# Fitting a nanobody to a DUF2795 domain-containing protein

An arginine flanked by a glutamate and an asparagine stands out on a strand of the target, a DUF2795 domain-containing protein, at an otherwise largely acidic site. The structures and binding effects described here, however plausible, are computed rather than measured.

Target sequence: MPEVKLSRIEAVFADLEYPVTTDQAAAELEDTTLLLADGERNLGALIERSGSDRFESAADLKSELHNVLPREAVGEPYQSEGEG

Starting nanobody: EVQLVESGGGVVQPGGSLRLSCAASGFKISFRRMYWYRQAAGIERELIASISSKGSTEYVDSVKGRFTISRDNSENTMYLQMNSLRAEDTGLYYCAKPEPGAVYVRGRPPLDNLVWGQGTLVTVSS

The predicted pose of the binder on its target:
């Protein structure tokens, strides 16, 4: 069963054929485990939470994944990316 | 609203057969992994079979060769064909799917991260 970190998610989404419906994406990713700070999540089940009907690109889907993730799972939004 | 409704349970003699149904609404079973669980009196629900969105099936050893999971996507219904039934197959049978956003442990949602039906009773007795 594939396991991926959030930092690698765009490569996973790049393998889908766009446009993709929410149902199709959930089905394609039903066996993919997303490794998060608070545990494992099923990527297909996360996508099922989306209110969108379809996604036009990997970037579109990545943006929606961040909208449906629990806040505690991804850390705090104010963390600086420029600090080592 | 997601709902799962099991049916087809009943009383059957050892060696007999039953076919259970799981009618789903609020989502399409063709796009989701689905599970059959069973529960004997006094123990936790146990997984017995699964079918992936692509139709790939898995079974626990105790039912392999006797039980067959299938589905009819046009009816949005999953089935469990149970043959060569034994007394130890007695229990309440549930279908389930992962909750949206379910947490997974060892590749599967814990019981509290599944959406359940109400169950259908199977009794195997002489």
């Amino acid at each position: 069963m594939p396991e991926v970190k959030l930092s690698r998610i765009e490569a996973v989404f790049a393998d889908l054929e766009y446009p993709v419906t929410t149902d199709q994406a959930a089905a394609e990713l039903e066996d993919t485990t997303l490794l998060l700070a608070d545990g494992e999540r099923n990527l297909g089940a996360l996508i099922e939470r989306s209110g969108s009907d379809r996604f036009e690109s990997a970037a579109d889907l990545k943006s929606e994944l961040h909208n449906v993730l629990p806040r505690e799972a991804v850390g705090e939004p104010y963390q600086s990316e420029g600090e080592g | 609203e997601v709902q799962l409704v099991e049916s087809g349970g009943g009383v059957v003699q050892p060696g007999g057969s039953l076919r259970l149904s799981c009618a789903a609404s609020g989502f399409k079973i063709s796009f989701r992994r689905m599970y059959w669980y069973r529960q004997a009196a006094g123990i936790e629900r146990e997984l017995i079979a699964s079918i992936s969105s692509k139709g790939s099936t898995e079974y626990v050893d105790s039912v392999k060769g006797r039980f067959t999971i299938s589905r009819d996507n046009s009816e949005n219904t999953m089935y469990l064909q149970m043959n060569s039934l034994r007394a130890e197959d007695t229990g309440l049978y549930y279908c389930a799917k992962p909750e949206p956003g379910a947490v997974y442990v060892r590749g599967r949602p814990p019981l509290d991260n599944l959406v359940w039906g109400q169950g259908t009773l199977v009794t195997v007795s002489s």

Numbering is sequential along each chain and follows no antibody scheme. At the start, the binder's CDR1 and CDR2 loops lie along the target from Asp23 to Asp31, while CDR3 covers that arginine, Arg41, and the helix carrying Glu48. Each round alters the current lead, meaning the best design so far.

## The acidic loop and the strand

Round 1 swaps arginine 33 to serine in the binder's CDR1, which is predicted to strongly disfavor binding. Arg33 forms a salt bridge with Asp31 in a target loop, and with serine the complex cannot be modelled reliably. Serine is short and uncharged, so the lost charge pair is the likely cause. The starting design remains the lead.

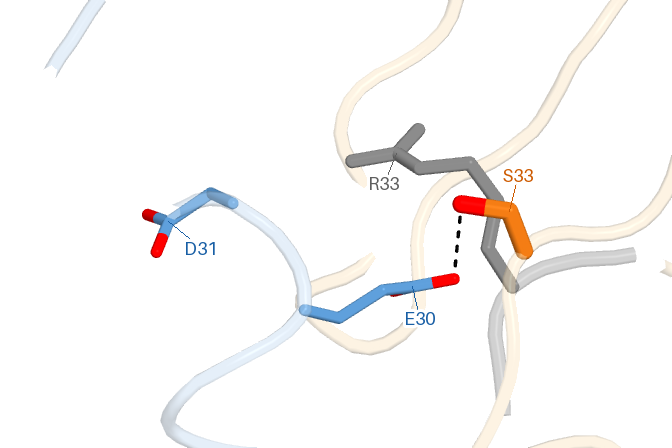
Arginine 33 to serine beside target Glu30 and Asp31, with the old side chain gray, the new one orange and target residues blue. In every panel, a dashed line is a polar contact in that particular model; some don't hold up in repeat predictions, and the text doesn't count them.

Round 2 pairs valine 103 to alanine with tyrosine 104 to tryptophan in CDR3, and the prediction is probably tighter binding than the current lead's. Val103 rests against target Arg41, whereas alanine only grazes Glu40 and Arg41. Tyr104 lies against target Asn42, but tryptophan spreads across Glu40, Arg41 and Asn42 and adds a backbone-to-backbone hydrogen bond with Glu40. The broader ring plausibly suits this strand, though this round cannot separate the swaps. Both carry forward.

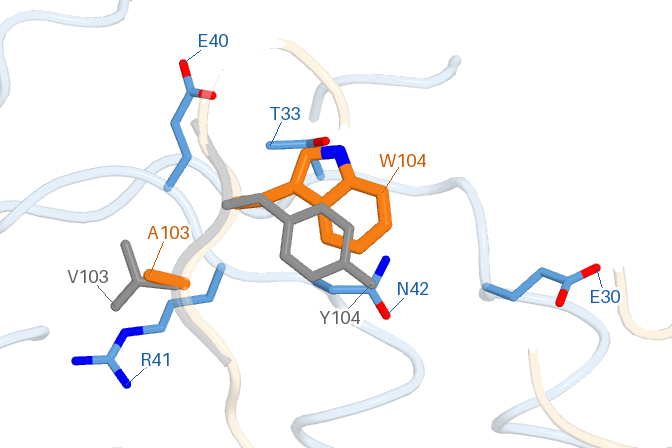
Valine 103 to alanine and tyrosine 104 to tryptophan, with target Thr33, Glu40, Arg41 and Asn42.

## Against the two helices

Round 3 changes serine 53 to arginine in CDR2, and affinity is estimated to be far lower than the current lead's. Ser53 nestles against target Ala27 and hydrogen-bonds to Glu30 through both backbone and side chain. The variant has no dependable placement. Arginine's charge looks suitable here, but there is probably too little room for it, so serine stays.

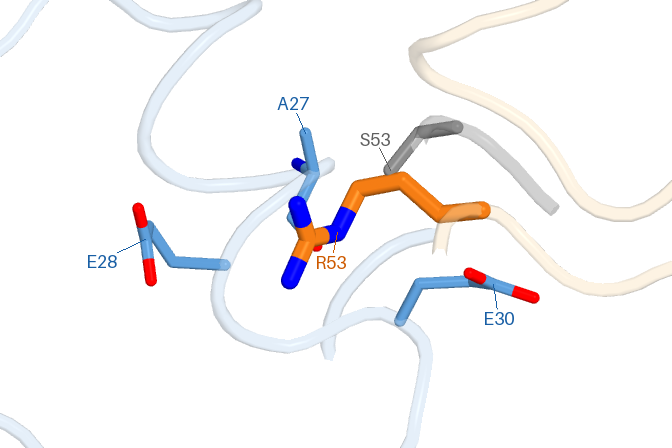
Serine 53 to arginine near target Ala27, Glu28 and Glu30.

In round 4, the model suggests that proline 98 to leucine leaves affinity higher than before. This CDR3 proline only brushes target Glu48, while leucine settles onto Asn42 and Ala45. A longer nonpolar side chain seems to fill the space where the strand leads into the helix. Leu98 joins the lead.

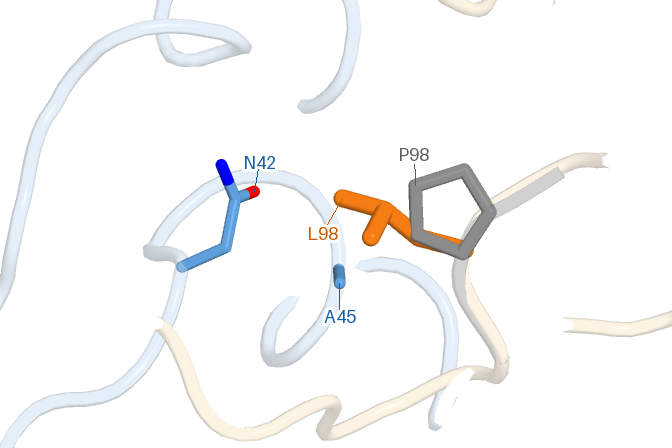
Proline 98 to leucine beside target Asn42 and Ala45.

Round 5's binder carries lysine 54 to tyrosine and alanine 102 to tryptophan, and is predicted to greatly underperform the current lead. Lys54 in CDR2 skims target Ala27, Glu28 and Glu30, while Ala102 in CDR3 shares a backbone hydrogen bond with target Asn42. No convincing complex emerges with the aromatic pair. Crowding is plausible, but either swap could be responsible, and neither is kept.

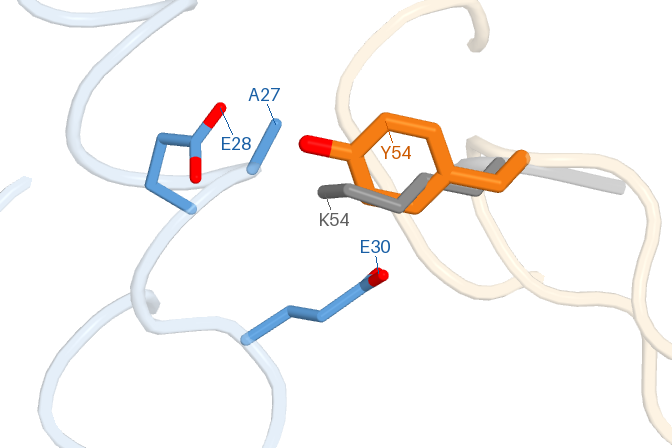
Lysine 54 to tyrosine, overlaid on the earlier design's pose, with target Ala27, Glu28 and Glu30.

For round 6, our model suggests that phenylalanine 31 to tyrosine with lysine 97 to asparagine severely hinders recognition. Phe31 in CDR1 lies on target Asp23, Gln24 and Ala27, and Lys97 in CDR3 makes a salt bridge to target Glu48. The variant's position is uncertain. Losing the charge could explain this, as could having to accommodate a new hydroxyl. Both swaps are dropped.

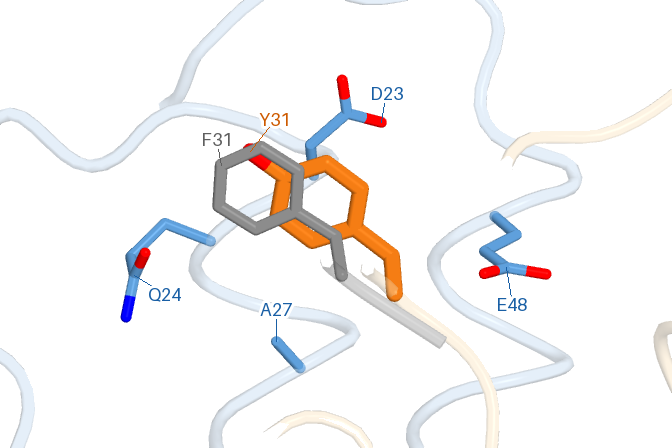
Phenylalanine 31 to tyrosine, with target Asp23, Gln24, Ala27 and Glu48.

## CDR3 along the strand

Round 7 puts alanine 103 to arginine and proline 110 to leucine into CDR3, a combination predicted to favor binding. Where alanine hardly reaches the target, Arg103 lies against Asp38, forms a salt bridge with it and hydrogen-bonds to its backbone. That may outweigh sitting near the like charge of target Arg41. Position 110 makes no lasting contact with either side chain, though an effect on loop shape remains possible. Both swaps enter the lead.

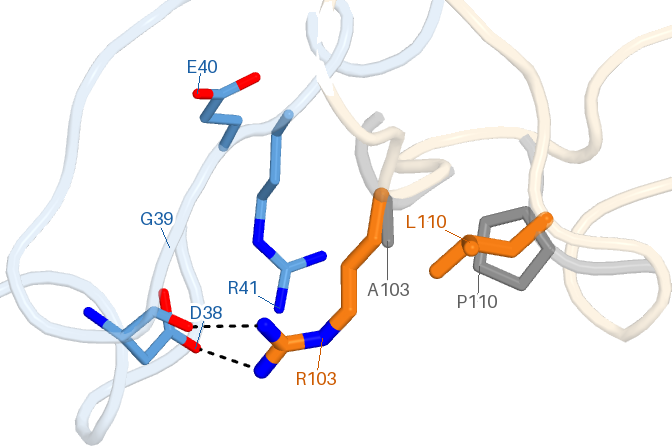
Alanine 103 to arginine and proline 110 to leucine, with target Asp38 through Arg41.

Round 8 brings valine 105 to threonine and arginine 106 to asparagine, with predicted binding probably indistinguishable from the current lead's. Before and after, position 105 just grazes target Glu40 and position 106 hydrogen-bonds to it through the binder's backbone. That bond needs no particular side chain, which may explain the tolerance. The lead keeps Val105 and Arg106.

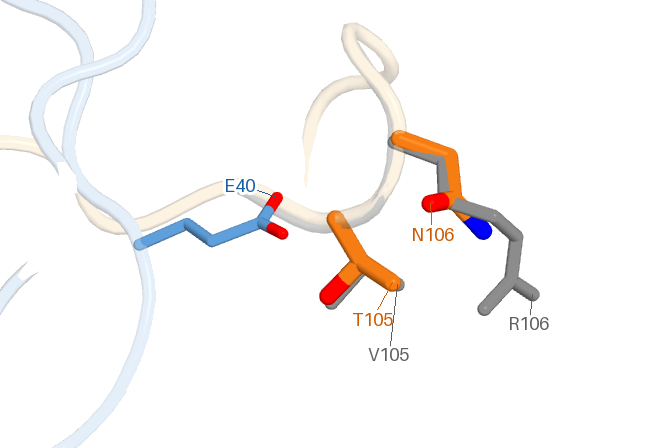
Valine 105 to threonine and arginine 106 to asparagine beside target Glu40.

Round 9 returns tryptophan 104 to tyrosine, and estimated affinity is lower than the current lead's. In this lead, Trp104 covers target Asp31, Glu40, Arg41 and Asn42 and hydrogen-bonds to Thr33. Tyrosine keeps the backbone bond to Glu40, touches Met1 and hydrogen-bonds to Asn42, but gives up Asp31, Thr33 and Arg41. The larger indole apparently bridges the target's loop and strands better, and it stays.

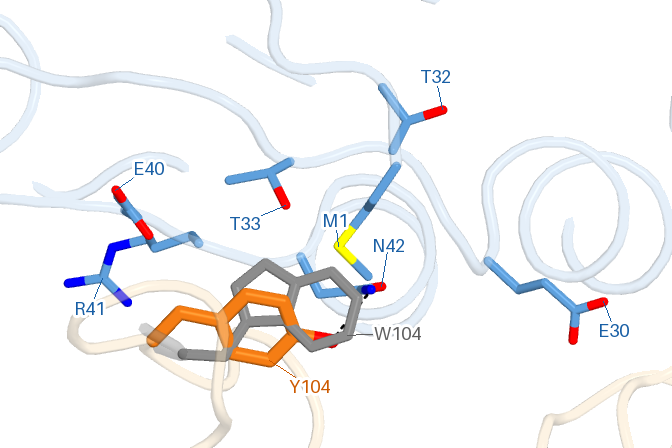
Tryptophan 104 to tyrosine among target Met1, Thr33, Glu40, Arg41 and Asn42.

In round 10, arginine 103 to asparagine with arginine 106 to lysine leaves modelled affinity lower than before. Asn103 hydrogen-bonds to target Arg41 but loses the hold on Asp38, and binder Gly101 loses its backbone bond to Arg41. Lys106 preserves the backbone bond to target Glu40. The contacts point toward position 103 without isolating it. Neither swap is retained.

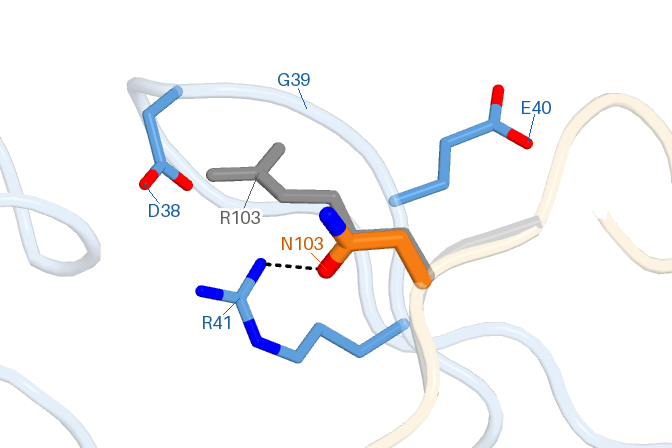
Arginine 103 to asparagine beside target Asp38, Gly39, Glu40 and Arg41.

## The helix faces and the strand junction

Round 11's binder, carrying arginine 32 to tryptophan and serine 53 to glycine, is expected to fall far short of the current lead. Arg32 in CDR1 forms salt bridges with target Asp23 and Glu48, linking the helices, and Ser53 holds target Glu30. The variant finds no trustworthy docking. It lacks both the charge and the hydroxyl, and either loss could matter. The lead is unchanged.

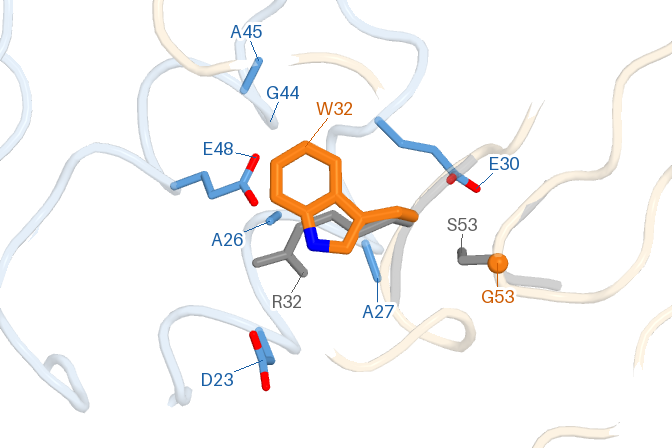
Arginine 32 to tryptophan and serine 53 to glycine, overlaid on the earlier design's pose, with target Asp23, Ala27, Glu30 and Glu48.

For round 12, our model suggests that leucine 98 to valine greatly hinders recognition. Leucine sits on target Asn42 and Ala45, whereas valine only skims Ala45 and Glu48. Binder Ala102 also loses its bond to Asn42, and Trp104 lets go of target Asp31 and Thr33. Like proline earlier, valine probably lacks the reach to seat CDR3 fully. Leucine stays.

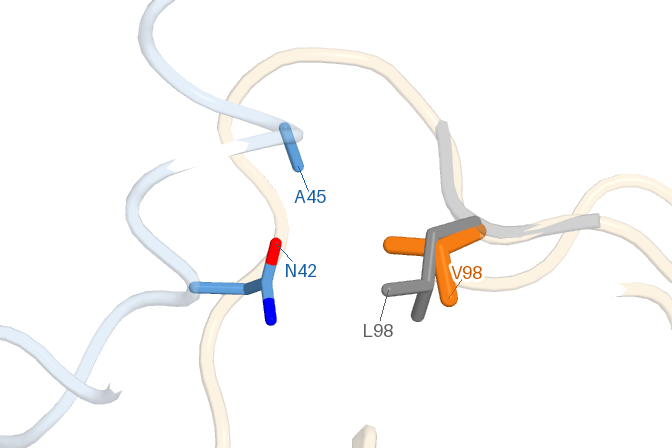
Leucine 98 to valine beside target Asn42 and Ala45.

Round 13 swaps alanine 102 to proline within CDR3, which is computed to strongly disfavor binding. The backbone bond to target Asn42 gives way to a glancing touch on Arg41. Binder Gly101 loses its bond to Arg41, and Trp104 loses target Asp31 and Thr33. Proline has no amide hydrogen to donate and restricts the backbone, so it probably disrupts pairing with the strand. Alanine remains.

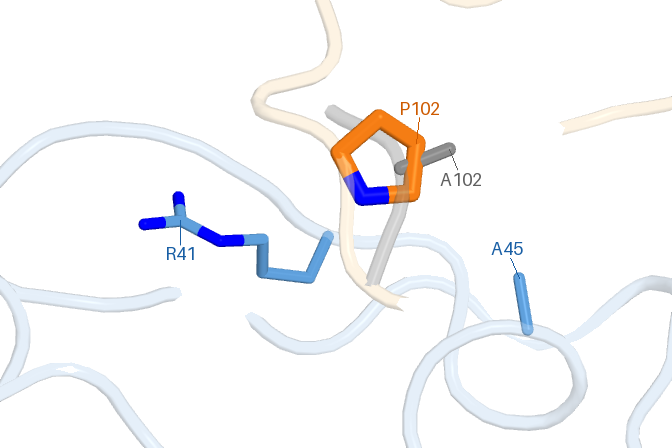
Alanine 102 to proline near target Arg41 and Ala45.

## CDR1 from helix to loop

Round 14 tries phenylalanine 31 to arginine, and predicted binding is probably looser than the current lead's. The ring covers target Asp23, Gln24 and Ala27, but arginine rests only on Asp23, without a salt bridge. Binder Ser53 also slips off Ala27. Despite the nearby acids, this helix face seems to prefer a flat nonpolar partner, and Phe31 is kept.

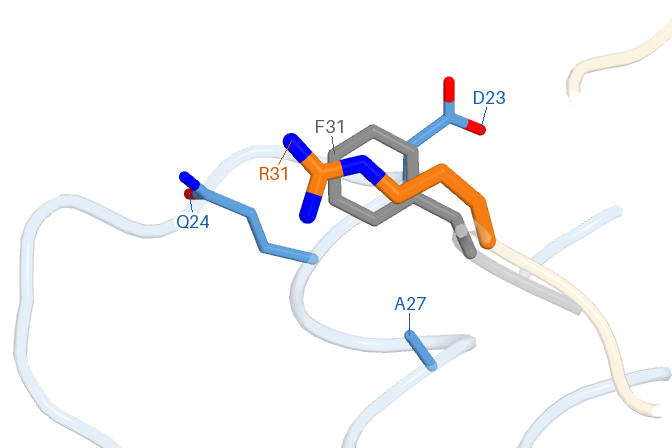
Phenylalanine 31 to arginine against target Asp23, Gln24 and Ala27.

Round 15 combines phenylalanine 31 to asparagine with arginine 33 to histidine, and affinity is estimated to be far below the current lead's. Asn31 hydrogen-bonds to target Asp23 and touches Ala27 but leaves Gln24. His33 keeps the backbone bond to target Glu30 that arginine makes in this lead, but not the Asp31 salt bridge. Binder Ser53 gains a bond to Ala27's backbone, while Trp104 loses target Asp31 and Thr33. The new polar contacts apparently cannot cover the losses, and both swaps are discarded.

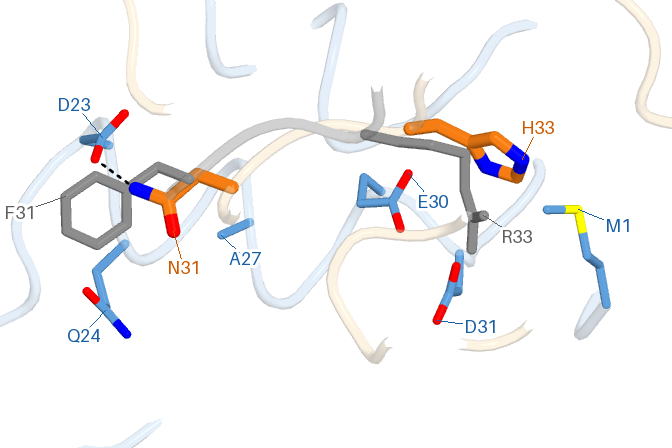
Phenylalanine 31 to asparagine and arginine 33 to histidine, with target Asp23, Gln24, Ala27, Glu30 and Asp31.

## The middle of CDR3 and its neighbors

In round 16, the model suggests that arginine 33 to threonine with glycine 101 to glutamate leaves affinity much lower than before. Arg33 pairs with target Asp31, and Gly101 hydrogen-bonds through its backbone to target Arg41 and Ala45. The variant cannot be placed with confidence. Threonine removes a positive charge, while glutamate adds bulk and negative charge close to an acidic target, so both may contribute. Neither carries forward.

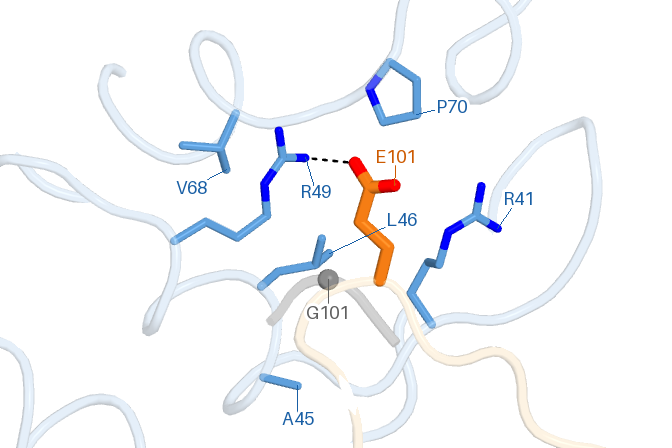
Glycine 101 to glutamate among target Arg41, Ala45, Leu46 and Arg49.

Round 17's binder carries arginine 103 to valine and tryptophan 104 to tyrosine, and is predicted to underperform the current lead. With these starting residues restored, Val103 leans on target Arg41 but misses Asp38. Tyr104 touches only target Met1 and Asn42, without the bonds to Thr33 and Glu40. The smaller side chains seem to cover too little of this surface, so Arg103 and Trp104 stay.

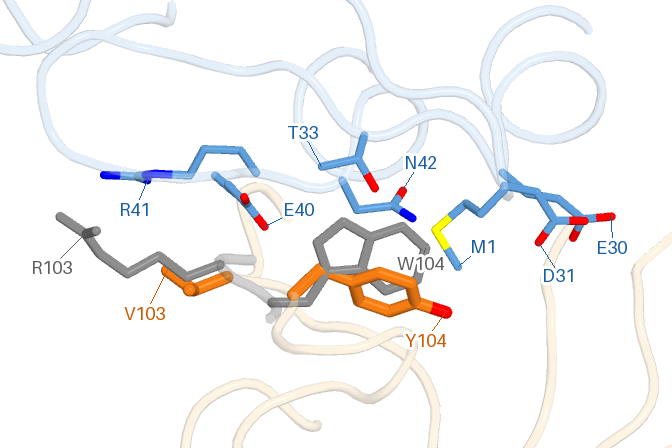
Arginine 103 to valine and tryptophan 104 to tyrosine, with target Met1, Asp31, Thr33 and Glu40 through Asn42.

For round 18, our model suggests that alanine 102 to tyrosine sharply hinders recognition. Tyrosine forfeits the backbone bond to target Asn42 and merely brushes Arg41. Binder Arg103 loses its salt bridge to target Asp38, and Trp104 loses target Asp31 and Thr33. Unlike proline, tyrosine has an amide hydrogen, so the shared problem is more likely a loop pushed out of position. Alanine is kept.

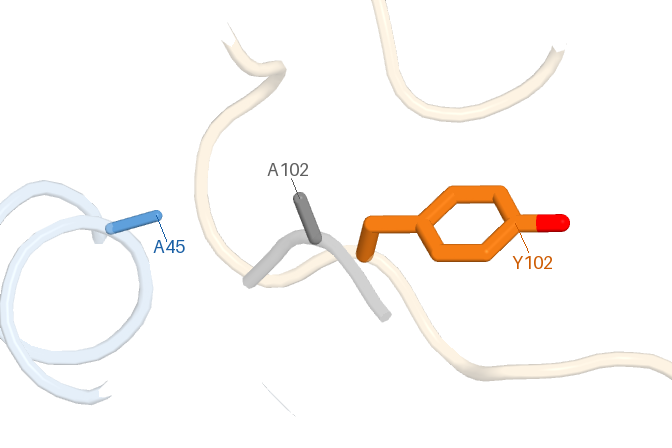
Alanine 102 to tyrosine near target Ala45.

## The whole interface

The best design comes from round 7. Relative to the start, it carries proline 98 to leucine, valine 103 to arginine, tyrosine 104 to tryptophan and proline 110 to leucine. It is predicted to bind far better than the starting nanobody, with a confidently modelled interface.

Final sequence: EVQLVESGGGVVQPGGSLRLSCAASGFKISFRRMYWYRQAAGIERELIASISSKGSTEYVDSVKGRFTISRDNSENTMYLQMNSLRAEDTGLYYCAKLEPGARWVRGRPLLDNLVWGQGTLVTVSS

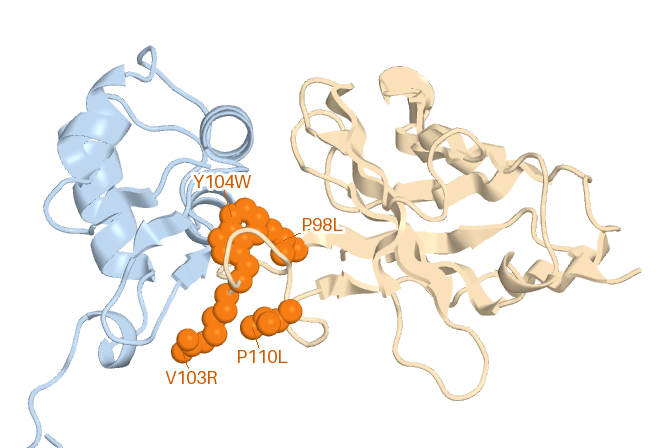
The final complex, with the target pale blue, the binder pale orange and side chains that differ from the start as orange spheres.

The predictions favor positive charges that meet specific target acids: Arg32 at Asp23 and Glu48, Arg33 at Asp31, Lys97 at Glu48 and Arg103 at Asp38. Of these, only Arg33 is tested alone. They also favor a flat nonpolar ring at binder position 31, a small hydrogen-bonding serine at 53, leucine's reach at 98 and tryptophan's breadth at 104. Small residues at 101 and 102 appear to let the CDR3 backbone pair with the target, while 105 and 106 tolerate the polar replacements tried together there.

The changes to avoid, by these predictions, are removing salt bridges, shortening position 98, and putting proline or a bulky ring at 102. Arginine at 31 or 53 is disfavored too, so even on this acidic target, positive charge seems to help only where the side chain also fits.